The starting design is an antibody Fv that settles into no dependable pose on its target, a bacterial glutaredoxin family protein. Every structure and binding effect here is inferred by computation, not observed.

Target: MPEVTVYTTSTCPWCSKLKSFLKEEGISFTEVNVGEDPEAARRMVKLTGQRSVPVTTIDEQIIIGYDPDGIRAALADVEAGES

Starting Fv: VH: QVQLPESGPRLVKPSETLSLTCSVSGESIDGNNNYLTWIRQHPGKGLEWIGNIEAGGGTEYSPSLKTRLTISIDTSKNQFYLRLNSATAADTAVYYCARYMLLRIKKYNSTLALAVWGQGTTVTVSS VL: DIVMTQSPLSLPVTPGEPASISCRSSQSLVFLKRRNLLDWYLQKPGQSPQLLIYLASNRLSGVPDRFSGSGSGTYFTLKISRVEAEDVGVYYCMQGLGAPYTFGQGTKVEIK

Folding the sequences together gives this model.
Amino acid sequence: MPEVTVYTTSTCPWCSKLKSFLKEEGISFTEVNVGEDPEAARRMVKLTGQRSVPVTTIDEQIIIGYDPDGIRAALADVEAGES
Amino acid sequence: QVQLPESGPRLVKPSETLSLTCSVSGESIDGNNNYLTWIRQHPGKGLEWIGNIEAGGGTEYSPSLKTRLTISIDTSKNQFYLRLNSATAADTAVYYCARYMLLRIKKYNSTLALAVWGQGTTVTVSS
Amino acid sequence: DIVMTQSPLSLPVTPGEPASISCRSSQSLVFLKRRNLLDWYLQKPGQSPQLLIYLASNRLSGVPDRFSGSGSGTYFTLKISRVEAEDVGVYYCMQGLGAPYTFGQGTKVEIK
């Protein structure tokens, strides 16, 4: 199964929308709140070059922003390779 | 094109503060991908990372310099700064500012790499 | 600190011949399963360093295809398939995994 992580803050409307999308699609994920964890915020900046949330990682793939189509494509690629 | 000229005094006396400015042109440092770096190179030697700063003010410092080092940012002037207190002759070097650039790779992936460098400025610490 | 060790430190070459430079790290540079946080730079005489290769094997746009990077974990190689006069300078590997971010000692490539 792919490892899905979403980097968020508590006050991010697009993060709320992204989490709703993932839940509606039945996608399990780990949430990392970078507003409450400065070390996690630094890791996210190192991954993406920016502080903006949401950021989604799916194994080694990184999807910046609210991008349902990108997330679906990344998951489809992982599922095809694992089949 | 993004340019990062370094400026500041070229001669610093021992025990004084080494202060440099990196003026960024061609792109705002208040936006995404604003992860900025100071690096130095001692005469005839290799490269040494000094520290990073990002737009929100978060810093990472080399442990060997941390007690003397301050890196700061002024987004209204599109500049970031190096202050190294209590200078010694060992701080004589060429100082570079540099900027991470967001680079795309396959599969919707991206990464940071230190792709934009200033021309460097020589600082001599001598009495 | 992650120690980066380059070999050789000096590499005299004949134009048109291949060149190979290795870089070894004191610990694995892998992040997020398959990302090797290893970059290669060239510092030509009198110039600032310039990025050649990022994530071990990705050539920066504009870098000639005679440059290639490979390797994983703790051992990495930069190859120049046919050296040209403009390729002289000092080559550095750099790890991006953890502060302090460290460079190899440099490999001086020069025409013999």

Numbering is sequential along each chain. Each mutant is compared with the parent, the best design so far.

The first mutant is VL Y101M in CDR-L3, where the tyrosine has no assignable contacts. Predicted binding is reduced. The Fv still has no definite pose, so there is no structural explanation.

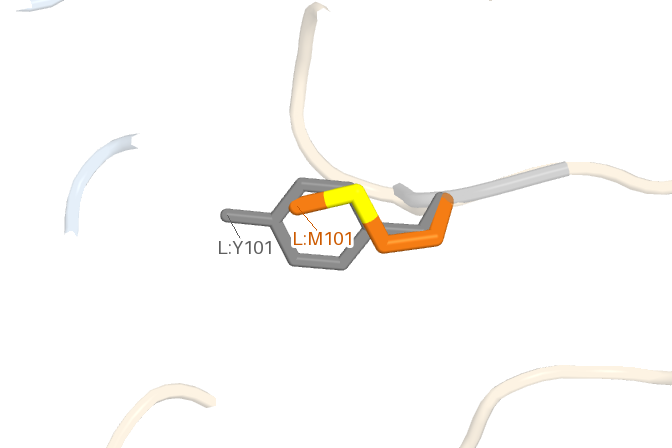
VL Y101M, with the old side chain gray and the new one orange; target residues, blue in these close-ups, are too distant to appear. Only one of the repeated predictions is pictured each time, with dashes for its possible hydrogen bonds; the text counts only contacts that most of the models share.

VH Y108Q/S110G/L112Q in CDR-H3 comes with VL K33F in CDR-L1, again at residues without known partners. The set is predicted to be tolerated. A pose emerges: VH Gln108 hydrogen-bonds to target Gln61, VH Gln112 rests on target Gln50, and VL Phe33 lies against target Glu60 and Ile62. With no net gain, the parent stays.

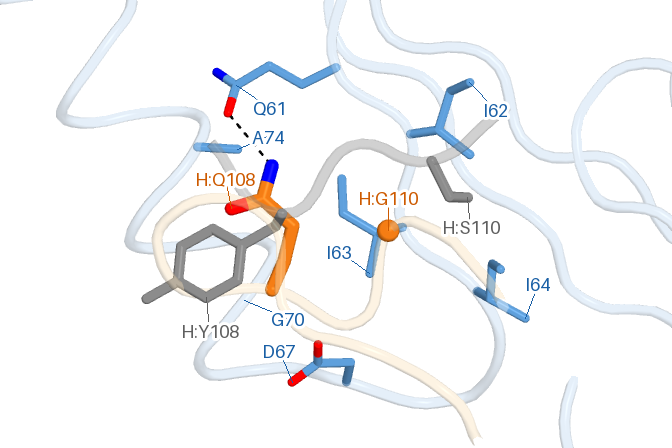
VH Y108Q/S110G with target Gln61, Ile62, Ile63, Ile64 and Gly70.

VL R35Y replaces a CDR-L1 arginine whose contacts are likewise undefined. This mutant is expected to be a weaker binder. Its placement remains uncertain, and the cause is unclear.

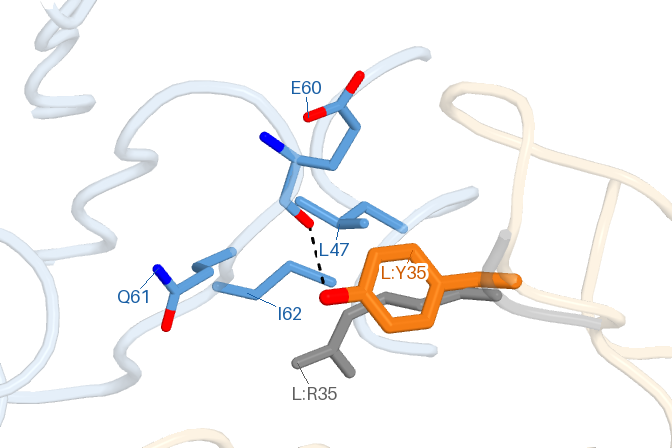
VL R35Y with target Leu47, Glu60, Gln61 and Ile62.

VH E54F exchanges a CDR-H2 glutamate, also without assignable contacts, for an aromatic ring. The substitution is predicted to be advantageous, and the mutant becomes the parent. The Fv now docks, with Phe54 against Arg42 and Val45 on a target helix. The valine and the arginine's aliphatic stem probably offer a surface better suited to a ring than to a carboxylate.

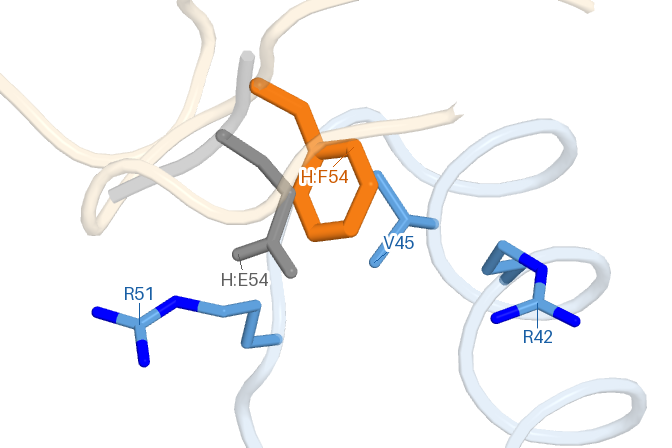
VH E54F with target Arg42, Val45 and Arg51.

VL F31Y adds a hydroxyl to a CDR-L1 ring that lies on target Arg43 and Leu47. Predicted binding is unchanged, and the phenylalanine stays. Tyrosine keeps only the Leu47 contact, which may be the one that matters more.

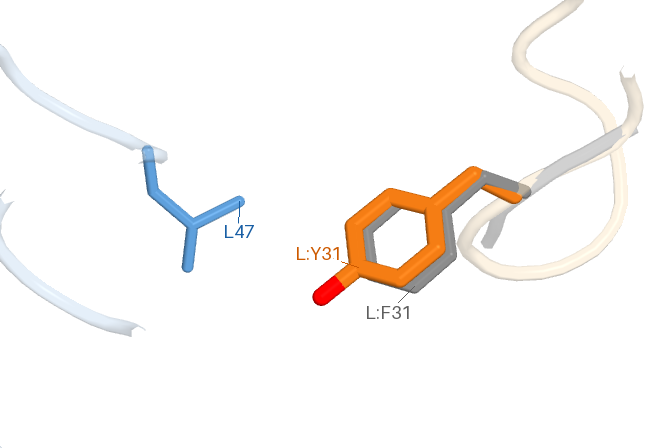
VL F31Y with target Leu47.

VH Y108V shortens a residue that covers target Gln61, Ile63, Gly70 and Ala73 and shares a backbone hydrogen bond with target Ile62. This is predicted to be severely damaging. The pose is lost, perhaps because a short, β-branched side chain cannot reach from that target strand to the neighboring helix.

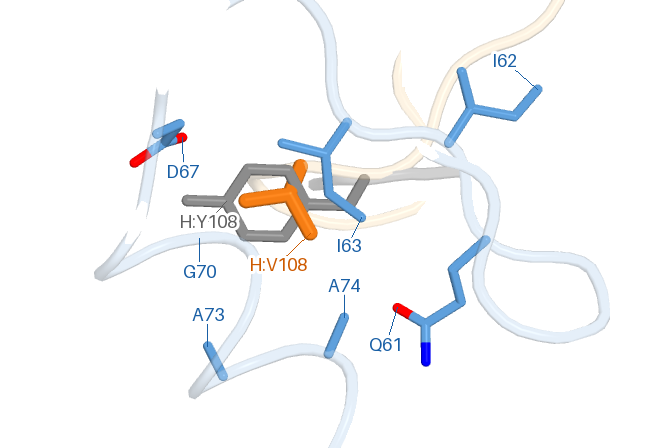
VH Y108V with target Gln61, Ile62, Ile63, Gly70 and Ala73.

VH N32S trims a CDR-H1 asparagine that grazes the target loop from Gly49 to Ser52. The change is computed to be unfavorable. Serine brushes only Gly49 and Gln50, and VH Tyr108 slips off target Ile63. Even this light contact may help seat the Fv.

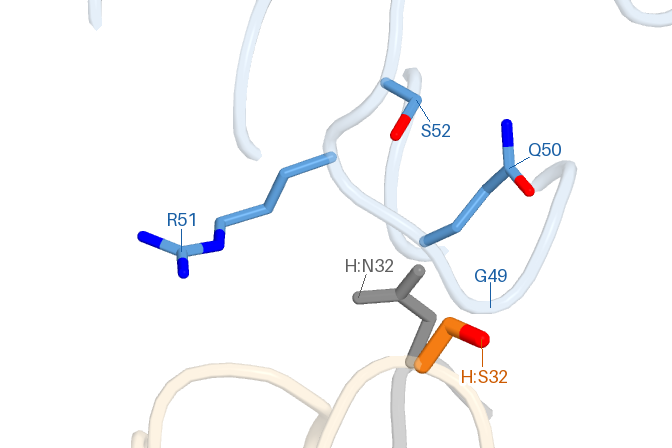
VH N32S with target Gly49, Gln50, Arg51 and Ser52.

VH Y108R returns to the tyrosine spanning the target's Gln61 strand and Ala73 helix. Predicted binding is improved, and Arg108 is carried forward. It keeps the backbone bond to target Ile62, hydrogen-bonds to Gln61, lies along Ala73 and Ala74, and forms a salt bridge with Asp77. Nearby, VH Ser110 and Leu112 gain hydrogen bonds to the backbone of target Leu47 and Lys46, respectively, although VL Arg35 leaves target Glu60. Arginine seems to supply the reach that valine lacks, plus a charge matched to the aspartate.

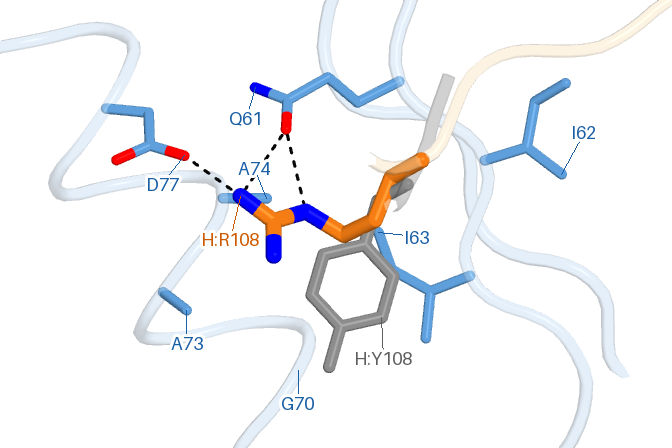
VH Y108R with target Gln61, Ile62, Ala73, Ala74 and Asp77.

VL L97Y enlarges a CDR-L3 leucine that only skims target Arg43. It is predicted to be harmless, but is not adopted. The tyrosine bonds to Arg43 through its backbone, and VH Ala55 meets target Arg51. The ring itself appears to add little.

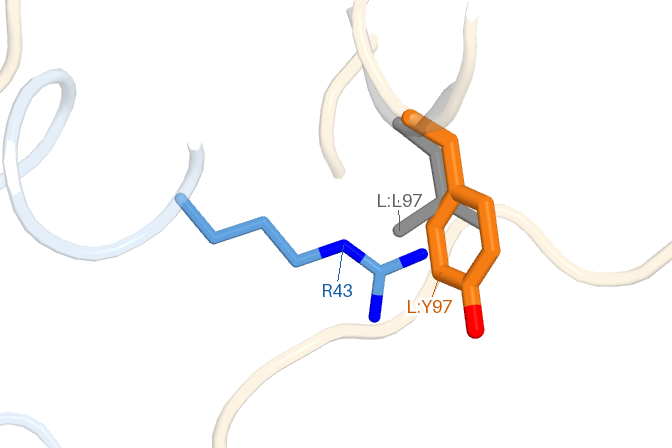
VL L97Y with target Arg43.

The next mutant combines VH Y35F/E60D with VL L32F/R34Y. In the parent, VH Tyr35 grazes target Val45, VH Glu60 pairs with target Arg42, VL Leu32 nestles against target Leu47 and Thr57, and VL Arg34 pairs with target Glu60. The mutant is expected to be a much weaker binder. No reliable pose survives. Removing the VL Arg34 salt bridge or crowding the leucine's site could be responsible, but the substitutions cannot be separated.

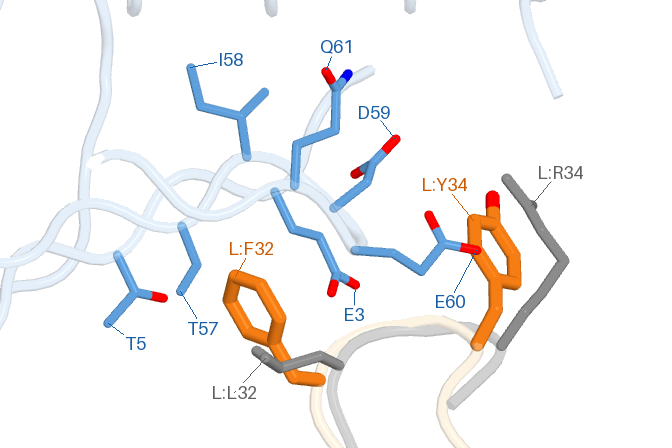
VL L32F/R34Y with target Thr57, Asp59, Glu60 and Gln61.

VL G98H adds a side chain to a CDR-L3 position with no persistent target contact. This is predicted to be helpful, giving a new parent. His98 hydrogen-bonds to target Arg43, while VL Lys33 loses its bond to the backbone of target Met1. A polar ring plausibly suits this charged stretch of helix, which glycine leaves unengaged.

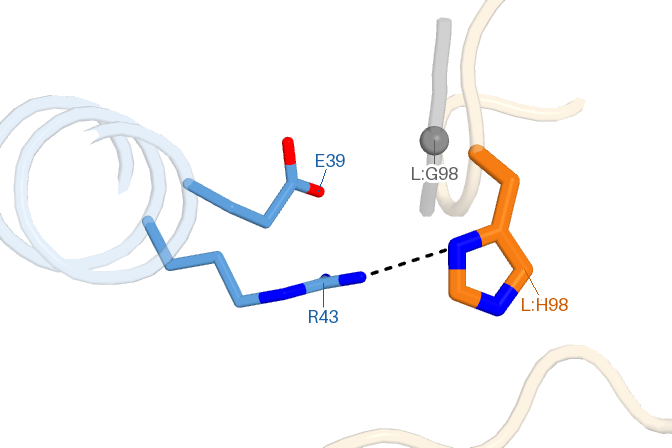
VL G98H with target Glu39 and Arg43.

VH L112I alters a leucine that touches target Val45, Lys46 and Gly49 and makes a backbone hydrogen bond with Lys46. Predicted binding is sharply reduced. Isoleucine shifts onto Lys46, Leu47 and Thr48 and loses that bond. VH Arg108 also loses its hydrogen bond to target Gln61, and the light chain contacts rearrange. Branching close to the backbone probably disturbs how CDR-H3 fits the end of the helix.

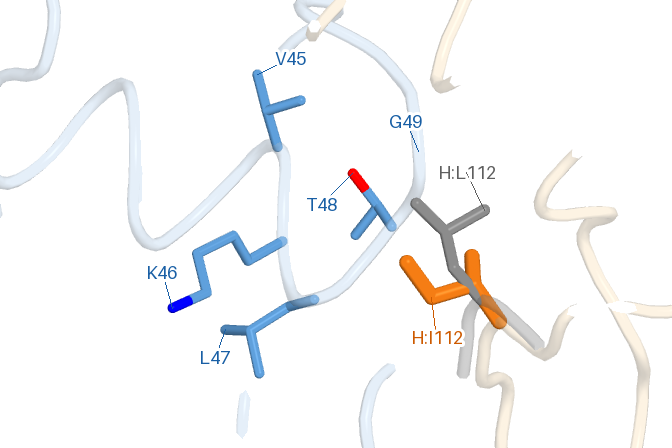
VH L112I with target Val45, Lys46, Leu47, Thr48 and Gly49.

VL L97W replaces the leucine whose backbone now bonds to target Arg43. The substitution is predicted to be tolerated, and the parent is retained. Tryptophan keeps that bond, as a backbone interaction allows. VL Lys33 regains target Met1 while VL His98 loses its bond to Arg43, so the histidine's value may not rest on that bond alone.

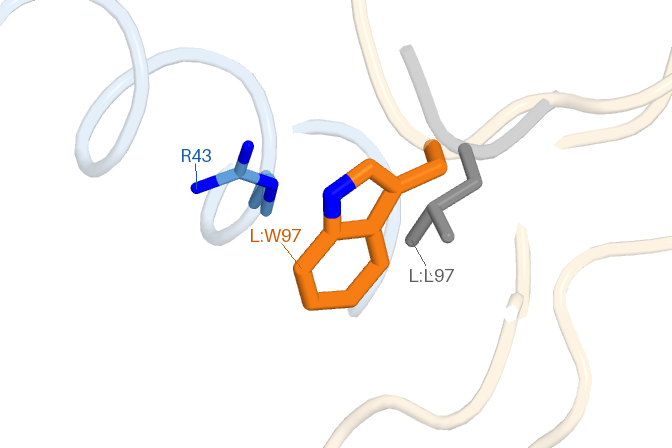
VL L97W with target Arg43.

VH R108T removes the arginine that engages target Gln61, Ile62 and Asp77. The change is computed to be strongly unfavorable. As with valine, the pose dissolves, reinforcing the inference that short, β-branched residues fit badly here, polar or not.

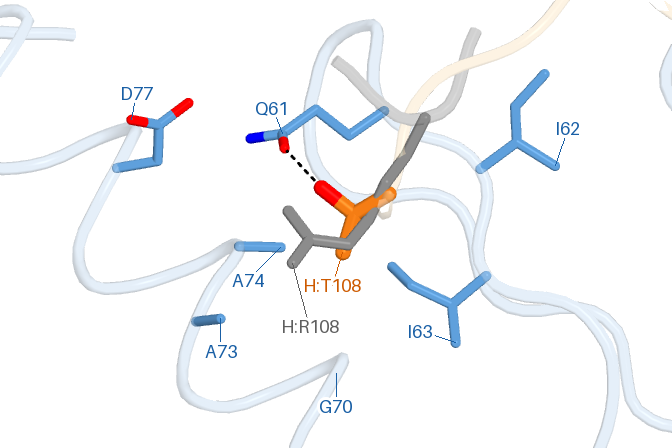
VH R108T with target Gln61, Ile62, Ala73, Ala74 and Asp77.

VH G58S/E60D/M101T is paired with VL L97F. VH Gly58 and Met101 have no lasting target contacts, VH Glu60 forms a salt bridge with target Arg42, and the VL Leu97 backbone bonds to target Arg43. The combination is predicted to be advantageous and is kept. VH Ser58 hydrogen-bonds to target Arg51, VH Asp60 preserves the salt bridge, and VH Thr101 stays out of contact. VL Phe97 adds packing against Arg43. CDR-L3 also picks up target Glu39 and a backbone bond to target Lys46, though VH Tyr35 and VL Tyr101 lose interactions with that lysine. No single substitution can take the credit, but E60D, also present in the earlier mutant that lost its pose, is evidently compatible with docking.

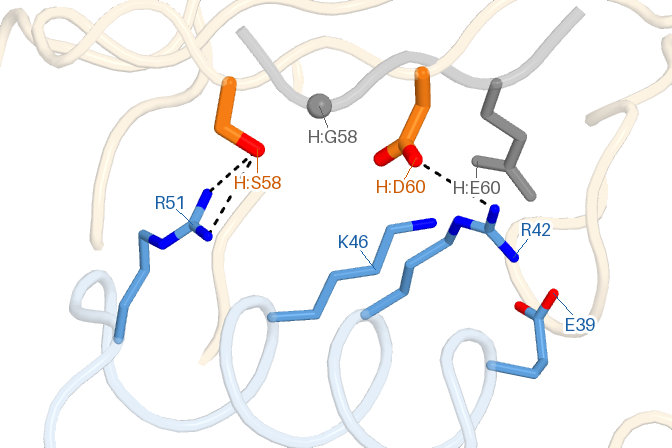
VH G58S/E60D with target Glu39, Arg42, Lys46 and Arg51.

This last mutant is the best of the run, with a well-defined modelled interface and predicted binding far better than at the start. It carries VH E54F/G58S/E60D/M101T/Y108R and VL L97F/G98H.

Final Fv: VH: QVQLPESGPRLVKPSETLSLTCSVSGESIDGNNNYLTWIRQHPGKGLEWIGNIFAGGSTDYSPSLKTRLTISIDTSKNQFYLRLNSATAADTAVYYCARYTLLRIKKRNSTLALAVWGQGTTVTVSS VL: DIVMTQSPLSLPVTPGEPASISCRSSQSLVFLKRRNLLDWYLQKPGQSPQLLIYLASNRLSGVPDRFSGSGSGTYFTLKISRVEAEDVGVYYCMQGFHAPYTFGQGTKVEIK

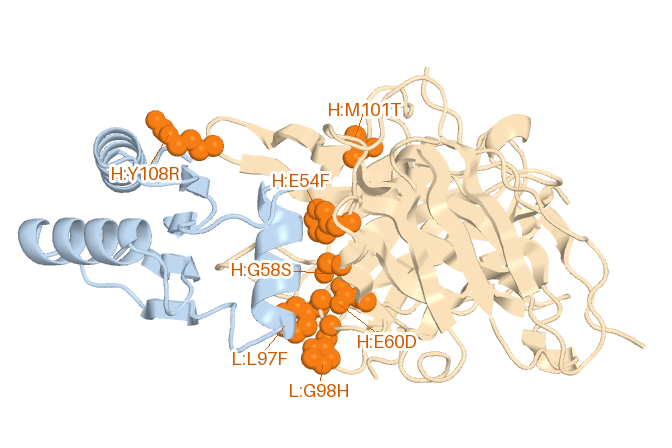
The final complex, with the target pale blue, the Fv pale orange and the side chains that differ from the start as orange spheres.

The predictions favor a binder that grips the target helix from Glu39 to Leu47 and reaches across the Gln61 strand to Asp77. The clearest preferences are an aromatic ring at VH 54 against target Val45, a long side chain at VH 108, where arginine does best, and leucine at VH 112 by the helix end. Histidine is preferred over glycine at VL 98, facing target Glu39 and Arg43.

Around these, the favored model places hydrophobic VL Phe31 and Leu32 on target Leu47 and matches charges: an acid at VH 60 for target Arg42, and basic residues at VL 33 and 34 for target Asp59 and Glu60. Most of these pairings are not tested singly. Extra bulk at VL 97 makes little predicted difference alone. The predictions argue most strongly against β-branched residues at VH 108 and 112, and also against serine at VH 32 and, on evidence from the undocked start, tyrosine at VL 35 or methionine at VL 101.